# Reshaping a minibinder for ribonuclease P protein

The target is the protein component of ribonuclease P from Eubacteriales.

Target sequence: MSKVLTLKKRKNFRQVYKYGFFVSNRLLVLYFLKNKENKKGHFGFVVSKKVGKAVVRNRLRRLLKEVCRLNEAIFPKDYNIVILARKGAAKESYHSLKMCLLKLSKNAQEKGGFNVN

Starting minibinder: DDREEIRRLVRKVKRKLRKLNGPQVGQYRNEVRSALSNGDREDAIDLLEDILFAVEFIEEDDD

The two are predicted to dock like this:
């Protein structure tokens, strides 16, 4: 299994927030920004301080990363994607987060005009 | 008071959005409007705080 490529620099997160489009619900906010020249996209994982203490936030971050790693088909390949976990996500399971990401990605496809492939 | 906190957050977000240029400013404005119409005040505050985080993060880039 390959590892999820992650955003490393604050500038790259900022570009996604500034120029990307987003969809959200009570649990998560997903931001999408198309990469140049069909380069494989990177994931950024942000967990709101409102979720809890560092141990809780780190667990949630790892859980979201694992969902994305095992379910890359949910997301477009050529996009940098930032996933912000909101307060409501604090106690959610792998399956719940997967279903949430699936629903939000489908919503984004309809609004943003991209297709997963 | 949740109503007062909501008003405070809306004012702060709107002030910052006026300073921004970018394709997503309109979407952020729509999210503020959604928060103002939200019957769940705790959720509205949470939404506004998340919007503020994003807008402030965009500002960090300025020299």
């Amino acid at each position: 299994m390959s590892k999820v490529l992650t955003l490393k620099k604050r500038k790259n997160f900022r570009q996604v927030y500034k120029y990307g489009f987003f969809v959200s619900n009570r649990l998560l906010v997903l931001y999408f920004l198309k990469n140049k020249e069909n380069k494989k996209g990177h994931f950024g994982f942000v967990v709101s301080k409102k979720v809890g203490k560092a141990v809780v936030r780190n667990r949630l971050r790892r859980l979201l990363k694992e969902v994305c790693r095992l379910n890359e088909a949910i997301f477009p390949k050529d996009y940098n994607i930032v996933i912000l976990a909101r307060k409501g996500a604090a106690k959610e399971s792998y399956h719940s987060l997967k279903m949430c990401l699936l629903k939000l990605s489908k919503n984004a496809q309809e609004k943003g005009g991209f297709n997963v492939n | 008071d949740d109503r007062e906190e909501i008003r405070r957050l809306v004012r702060k977000v709107k002030r910052k959005l006026r300073k921004l240029n970018g394709p997503q400013v309109g979407q952020y404005r729509n999210e503020v409007r959604s928060a103002l119409s939200n019957g769940d005040r705790e959720d509205a505050i949470d939404l506004l705080e998340d919007i503020l985080f994003a807008v402030e993060f965009i500002e960090e880039d300025d020299d």

Every structure and change in binding described here comes from a model's predictions, not from measurement.

## The middle loop, helix 2 and nearby acids

What happens when the binder takes N to D at position 21, E to D at 31 and E to M at 49? Predicted affinity decreases. In the starting design, N21 grazes the target's K18, E31 rests against its F22, and E49 forms a salt bridge with its K50. Methionine cannot make that bridge, but the model gives no reliable pose, so the cause stays uncertain.

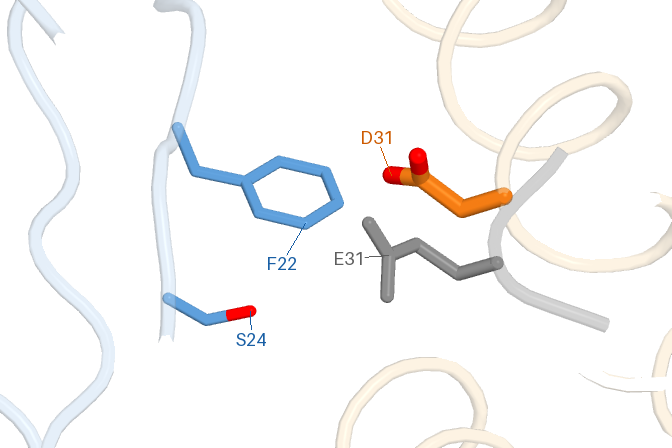
E to D at position 31 beside the target's F22 and S24, with the old side chain in gray, the new in orange and target residues in blue. Each close-up shows one of several predicted models, with close polar atoms joined by dashes; some don't hold up in repeat predictions, and the text doesn't count them.

How about Q to G at position 27 with D to W at 40? The model rates this pair less likely to bind and cannot place it confidently. Q27, in helix 2, lies against the target's F22 and hydrogen bonds to its backbone, while the loop residue D40 pairs with the target's R26. The replacements remove both polar side chains, and either loss could matter.

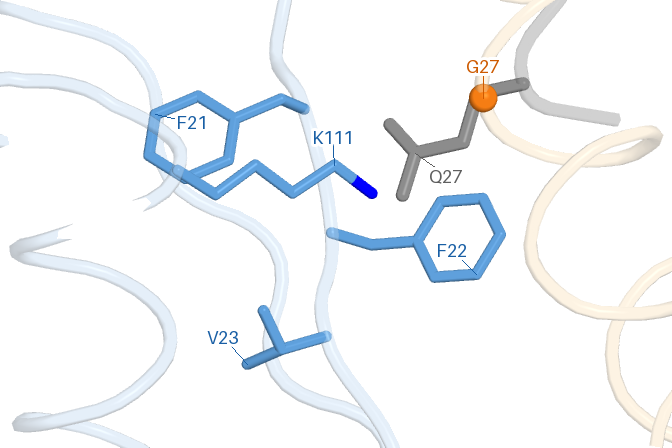
Q to G at position 27, near the target's F21 and F22.

What does G to S at position 22 do alone? Predicted affinity increases sharply. The loop glycine has no steady contact, whereas serine sits against the target's K18 and hydrogen bonds to its backbone. The binder's N21 and Q24 also gain hydrogen bonds, to K18 and the Y19 backbone respectively. Serine is less flexible than glycine and probably settles the whole loop. This becomes the working design.

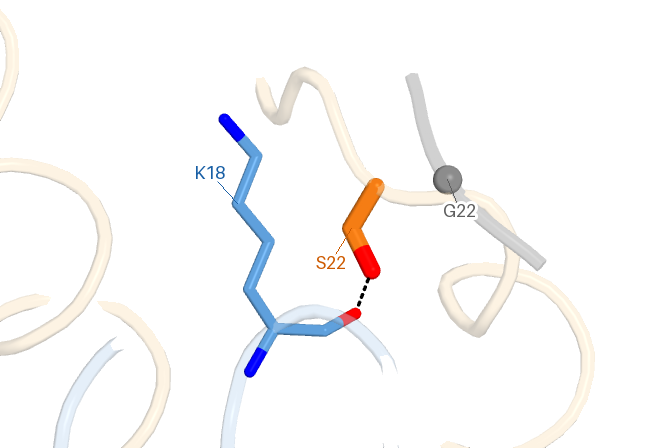
G to S at position 22, next to the target's K18.

## Aromatic and acidic contacts of helices 2 and 3

The next round combines N to E at position 21, D to W at 46 and I to W at 58: how does it fare? It is far less likely to bind, by the model. In the working design, N21 makes a backbone hydrogen bond with the target's K18, D46 bridges its K50 and R86, and I58 nestles against its Y17 and K18. The tryptophans remove a charge and may crowd helix 3, though there is no dependable pose to confirm this.

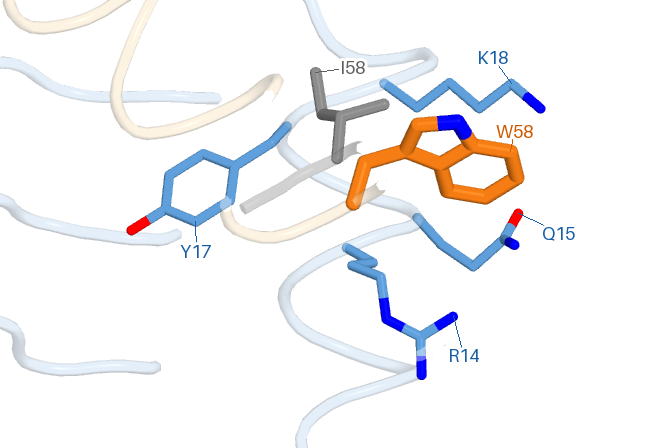
I to W at position 58, among the target's R14, Y17 and K18.

And Y to H at position 28 with E to G at 49? Predicted affinity falls steeply, and the pose is again uncertain. Y28 leans on the target's F22 and hydrogen bonds to its Y17 backbone, a span that histidine may be too short to cover. Glycine gives up the salt bridge to the target's K50 and tends to loosen a helix.

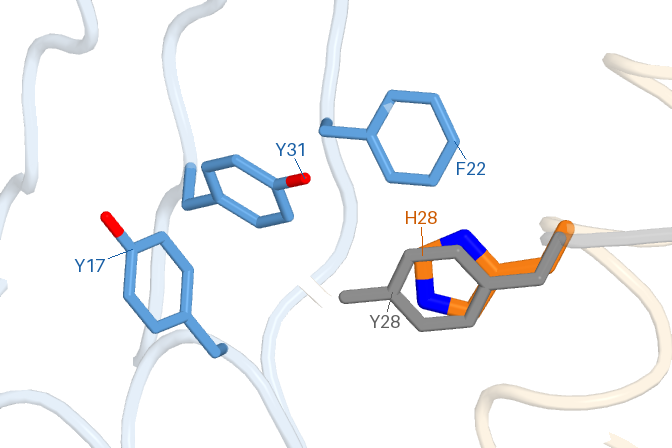
Y to H at position 28, with the target's Y17, F22 and Y31.

What follows from I to E at position 58? A large decrease in predicted affinity. Isoleucine covers the target's Y17 and K18, while glutamate leaves them and lies against R14. Farther away, the binder's D50 loses its contacts with the target's K50 and L84, and new hydrogen bonds elsewhere do not compensate. Despite the positive charges nearby, this spot seems to need a hydrophobic side chain.

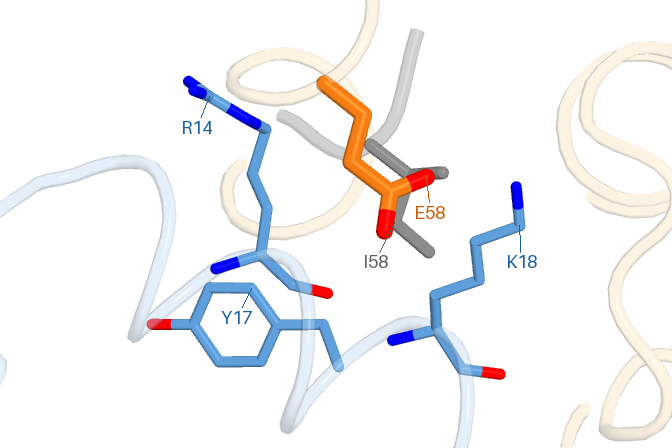
I to E at position 58, near the target's R14, Y17 and K18.

Where do D to N at position 50, F to N at 53 and D to E at 61 lead? Together they make binding more likely, by the model. N50 stays against the target's L84 but drops the salt bridges to K50 and R86. Position 53 loses its contact with the target's V46, and E61 only brushes R14, where D61 forms a salt bridge. The binder's D43 gains a backbone hydrogen bond with R86 as N21 loses its bond to K18. These contacts do not explain the improvement, though a neutral residue may sit more easily beside the greasy L84. All three replacements enter the working design.

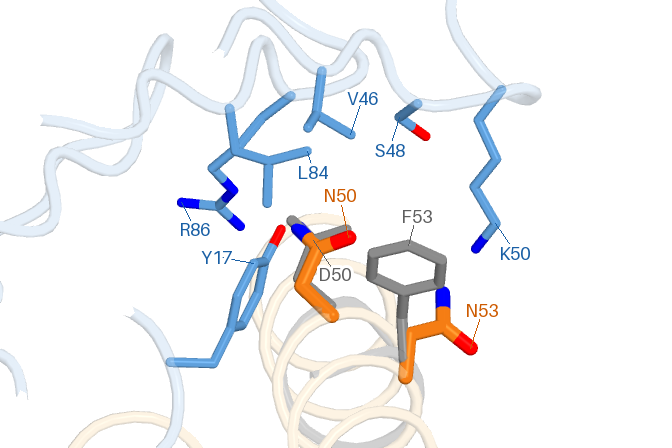
D to N at position 50 and F to N at 53, with the target's V46, K50, L84 and R86.

## Contacts along target residues 17 to 22

What comes of Y to V at position 28 with D to W at 62? Predicted affinity decreases greatly. Valine hardly reaches the target's F22 and has no hydroxyl for the Y17 backbone, and the binder's Q24 shifts its hydrogen bonding from Y19 to Y17 and G20. W62, at a tail position with no steady contact before, just skims the target's R14. Losing the tyrosine is the likelier cause, in line with the histidine round, although neither isolates it.

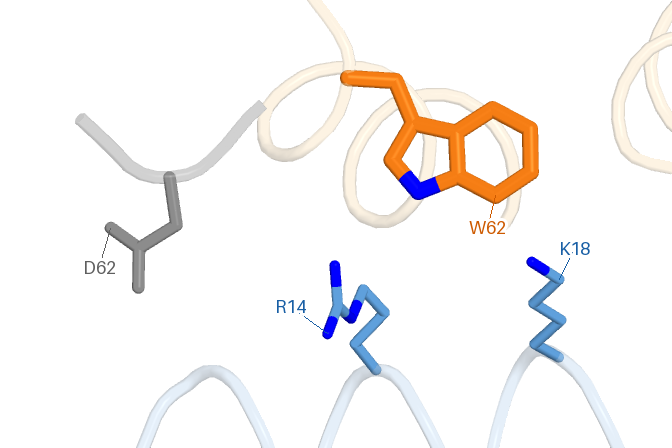
D to W at position 62 near the target's R14 and K18, with the old binder laid onto the new pose.

How does the loop respond to Q to L at position 24? The model finds the binder much less likely to bind. Glutamine lies along the target's Y19 and G20 and hydrogen bonds to the Y19 backbone. Leucine touches K18 and G20 but makes no such bond, which suggests that exposed target backbone needs a hydrogen bonding partner here.

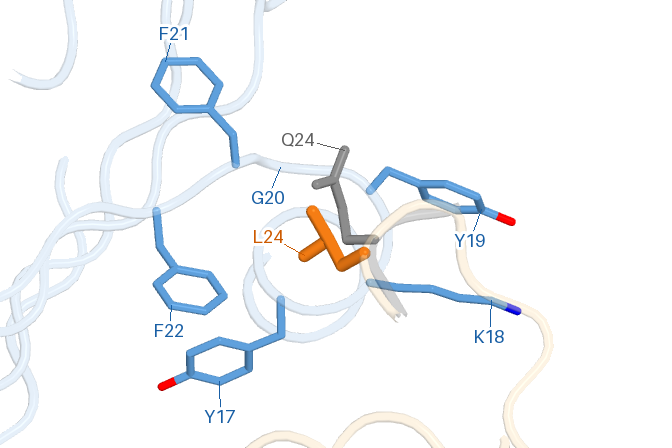
Q to L at position 24, along the target's Y17 to F22.

What if P to L at position 23 comes with L to Q at 47 and E to M at 49? Predicted affinity drops heavily, and no trustworthy pose emerges. In the working design, P23 rests on the target's Y19, L47 lightly touches its R86, and E49 pairs with its K50. Losing the rigid proline or the salt bridge could each hurt, but this round cannot separate them.

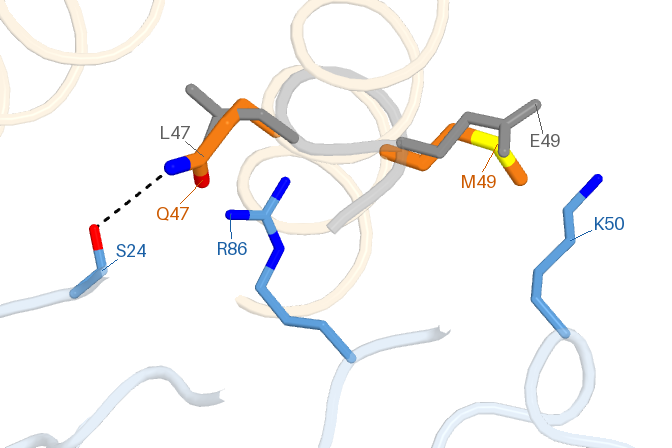
L to Q at position 47 and E to M at 49, with the target's S24, K50 and R86.

## Helix 3, the middle loop and the N terminus

What is the effect of L to M at position 47 with F to L at 57? Predicted affinity increases. Methionine, like the leucine before it, only grazes the target's R86. L57 keeps the phenylalanine's contacts with the target's R10, F13, R14 and Y17, though a backbone hydrogen bond to R14 goes. Leucine may fit this helical surface more comfortably, but neither replacement can be credited alone. Both join the working design.

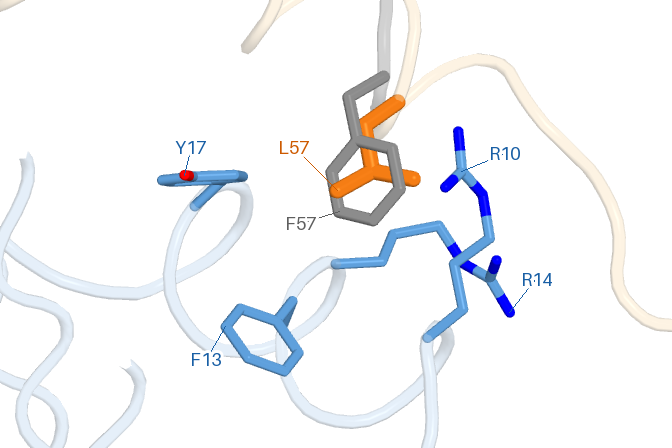
F to L at position 57, against the target's R10, F13, R14 and Y17.

How do Q to W at position 24 and Q to L at 27 play out? The design becomes less likely to bind, by the model. W24 keeps a hydrogen bond to the target's Y19 backbone and adds contact with F21. L27 still lies on F21 and F22, but loses glutamine's bonds to the G20 and F22 backbone. The extra packing apparently does not make up for them.

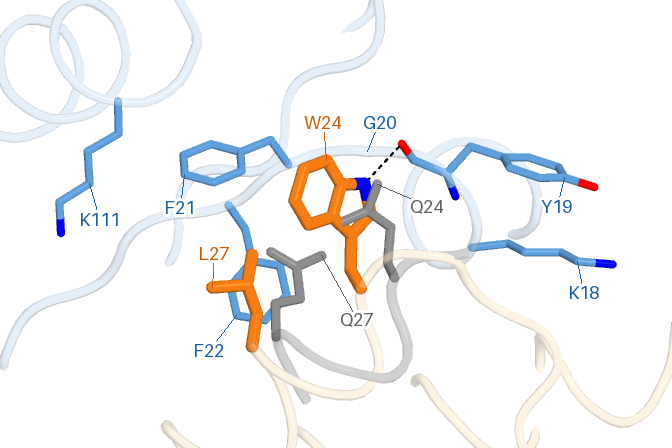
Q to W at position 24 and Q to L at 27, beside the target's Y19, G20, F21 and F22.

What about D to S at position 1 with V to I at 13, in helix 1? Predicted affinity stays about the same. Neither position has a steady target contact before or after. The binder's M47 settles more closely on the target's R86 with no clear benefit, and the working design stands.

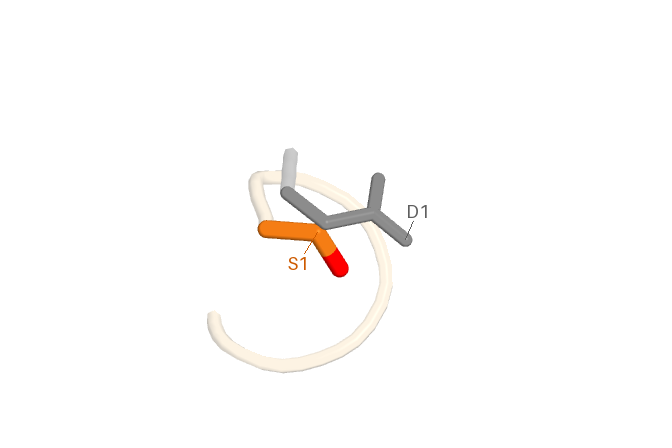
D to S at position 1, with no target residue close enough to draw.

What happens with D to E at position 43 and L to I at 57? The model predicts lower affinity. E43 keeps the salt bridge to the target's R86 and reaches R26, but loses the backbone hydrogen bond. I57 holds on to the target's R14 and Y17 while letting go of R10 and F13. Isoleucine branches closer to the backbone than leucine, so it may be the wrong shape to cover the patch.

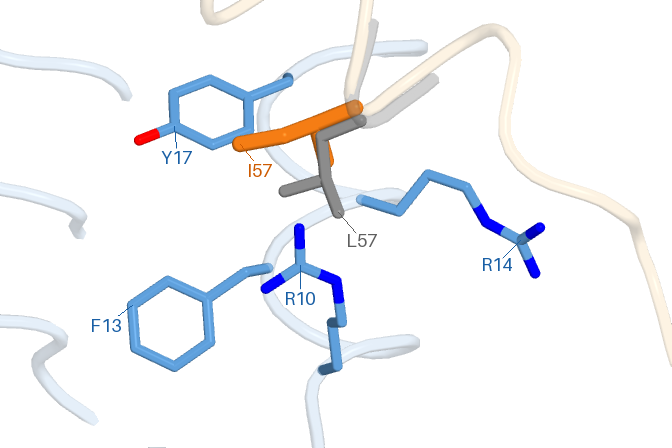
L to I at position 57, facing the target's R10, F13, R14 and Y17.

And if E to H at position 49 accompanies L to Y at 57 and I to V at 58? Binding is less likely, according to the model. H49 touches the target's K50 without a salt bridge, Y57 misses R14, and the smaller V58 still meets Y17 and K18. The binder's Q27 also loses its bond to the G20 backbone. Several modest losses may be adding up.

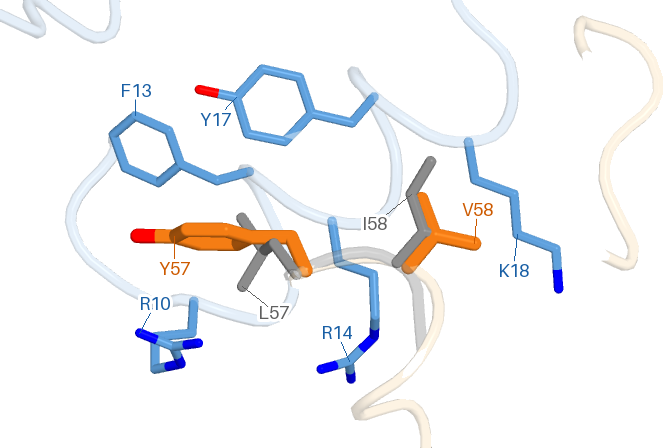
L to Y at position 57 and I to V at 58, with the target's R10, F13, R14, Y17 and K18.

How does a round of D to S at position 1, Q to S at 24 and N to I at 50 turn out? Predicted affinity is essentially unchanged. S1 stays clear of the target. S24 of the binder trades glutamine's contacts for hydrogen bonds to the target's Y17 and K18 backbone, while I50 extends from the target's L84 to its V29 and R86. Both positions appear to allow alternatives, though a gain could be masking a loss. None is carried forward.

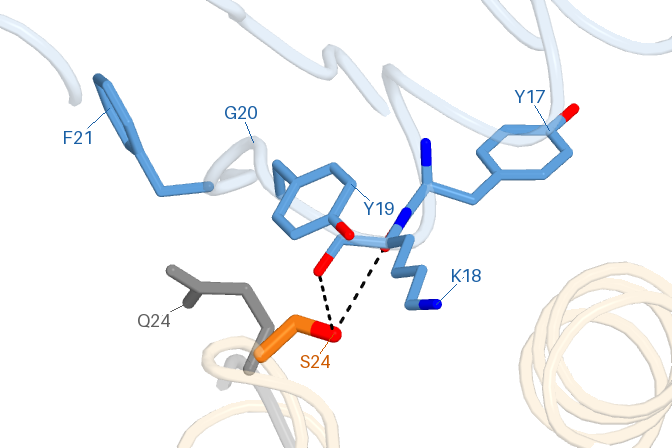
Q to S at position 24, near the target's Y17, K18, Y19 and G20.

What does D to L at position 2 change? The design is about as likely to bind as before, by the model. This helix 1 position has no steady target contact with either side chain. A salt bridge appears between the binder's D43 and the target's R26, but the working design remains as it is.

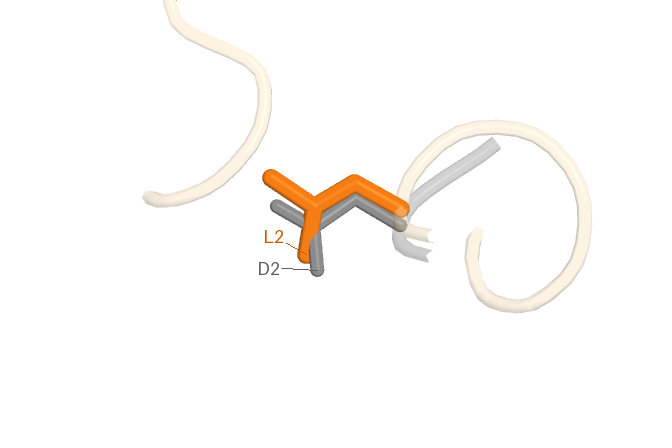
D to L at position 2, with no target residue near enough to show.

## The whole interface

The best design overall carries G to S at position 22, L to M at 47, D to N at 50, F to N at 53, F to L at 57 and D to E at 61. Its modelled interface is confident, and its predicted affinity is far above the starting design's.

Final sequence: DDREEIRRLVRKVKRKLRKLNSPQVGQYRNEVRSALSNGDREDAIDMLENILNAVELIEEEDD

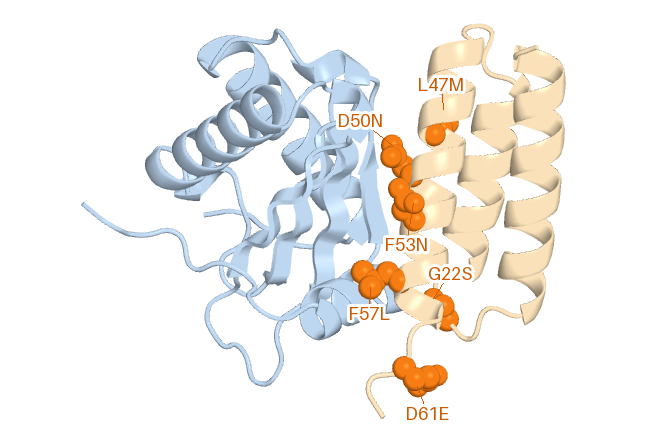
The final complex, with the target in pale blue, the binder in pale orange and side chains that differ from the start as orange spheres.

The predictions favor a binder that hydrogen bonds to the target's backbone from Y17 to F22. The binder's S22, Q24, Q27 and Y28 do this, with P23 resting on the target's Y19. Serine at 22 is the one gain traced to a single replacement. Position 24 seems to need a hydrogen bond donor, and designs that shorten Y28 or strip the amide from Q27 fare worse.

Against the target's R10, F13, R14, Y17 and K18, the model prefers medium hydrophobic side chains, leucine at 57 and isoleucine at 58, with A54 alongside. Glutamate at 58 is one to avoid, and tryptophan there is suspect.

Acids serve best, in these predictions, where they meet a positive partner: the binder's E42 with the target's K87, D43 and D46 with R86, E49 with K50, and E60 with R10. Every round that removes E49 lowers predicted affinity, though always alongside other replacements. Position 50, beside the target's L84, can be neutral, and the helix 1 and N-terminal positions tried make little difference.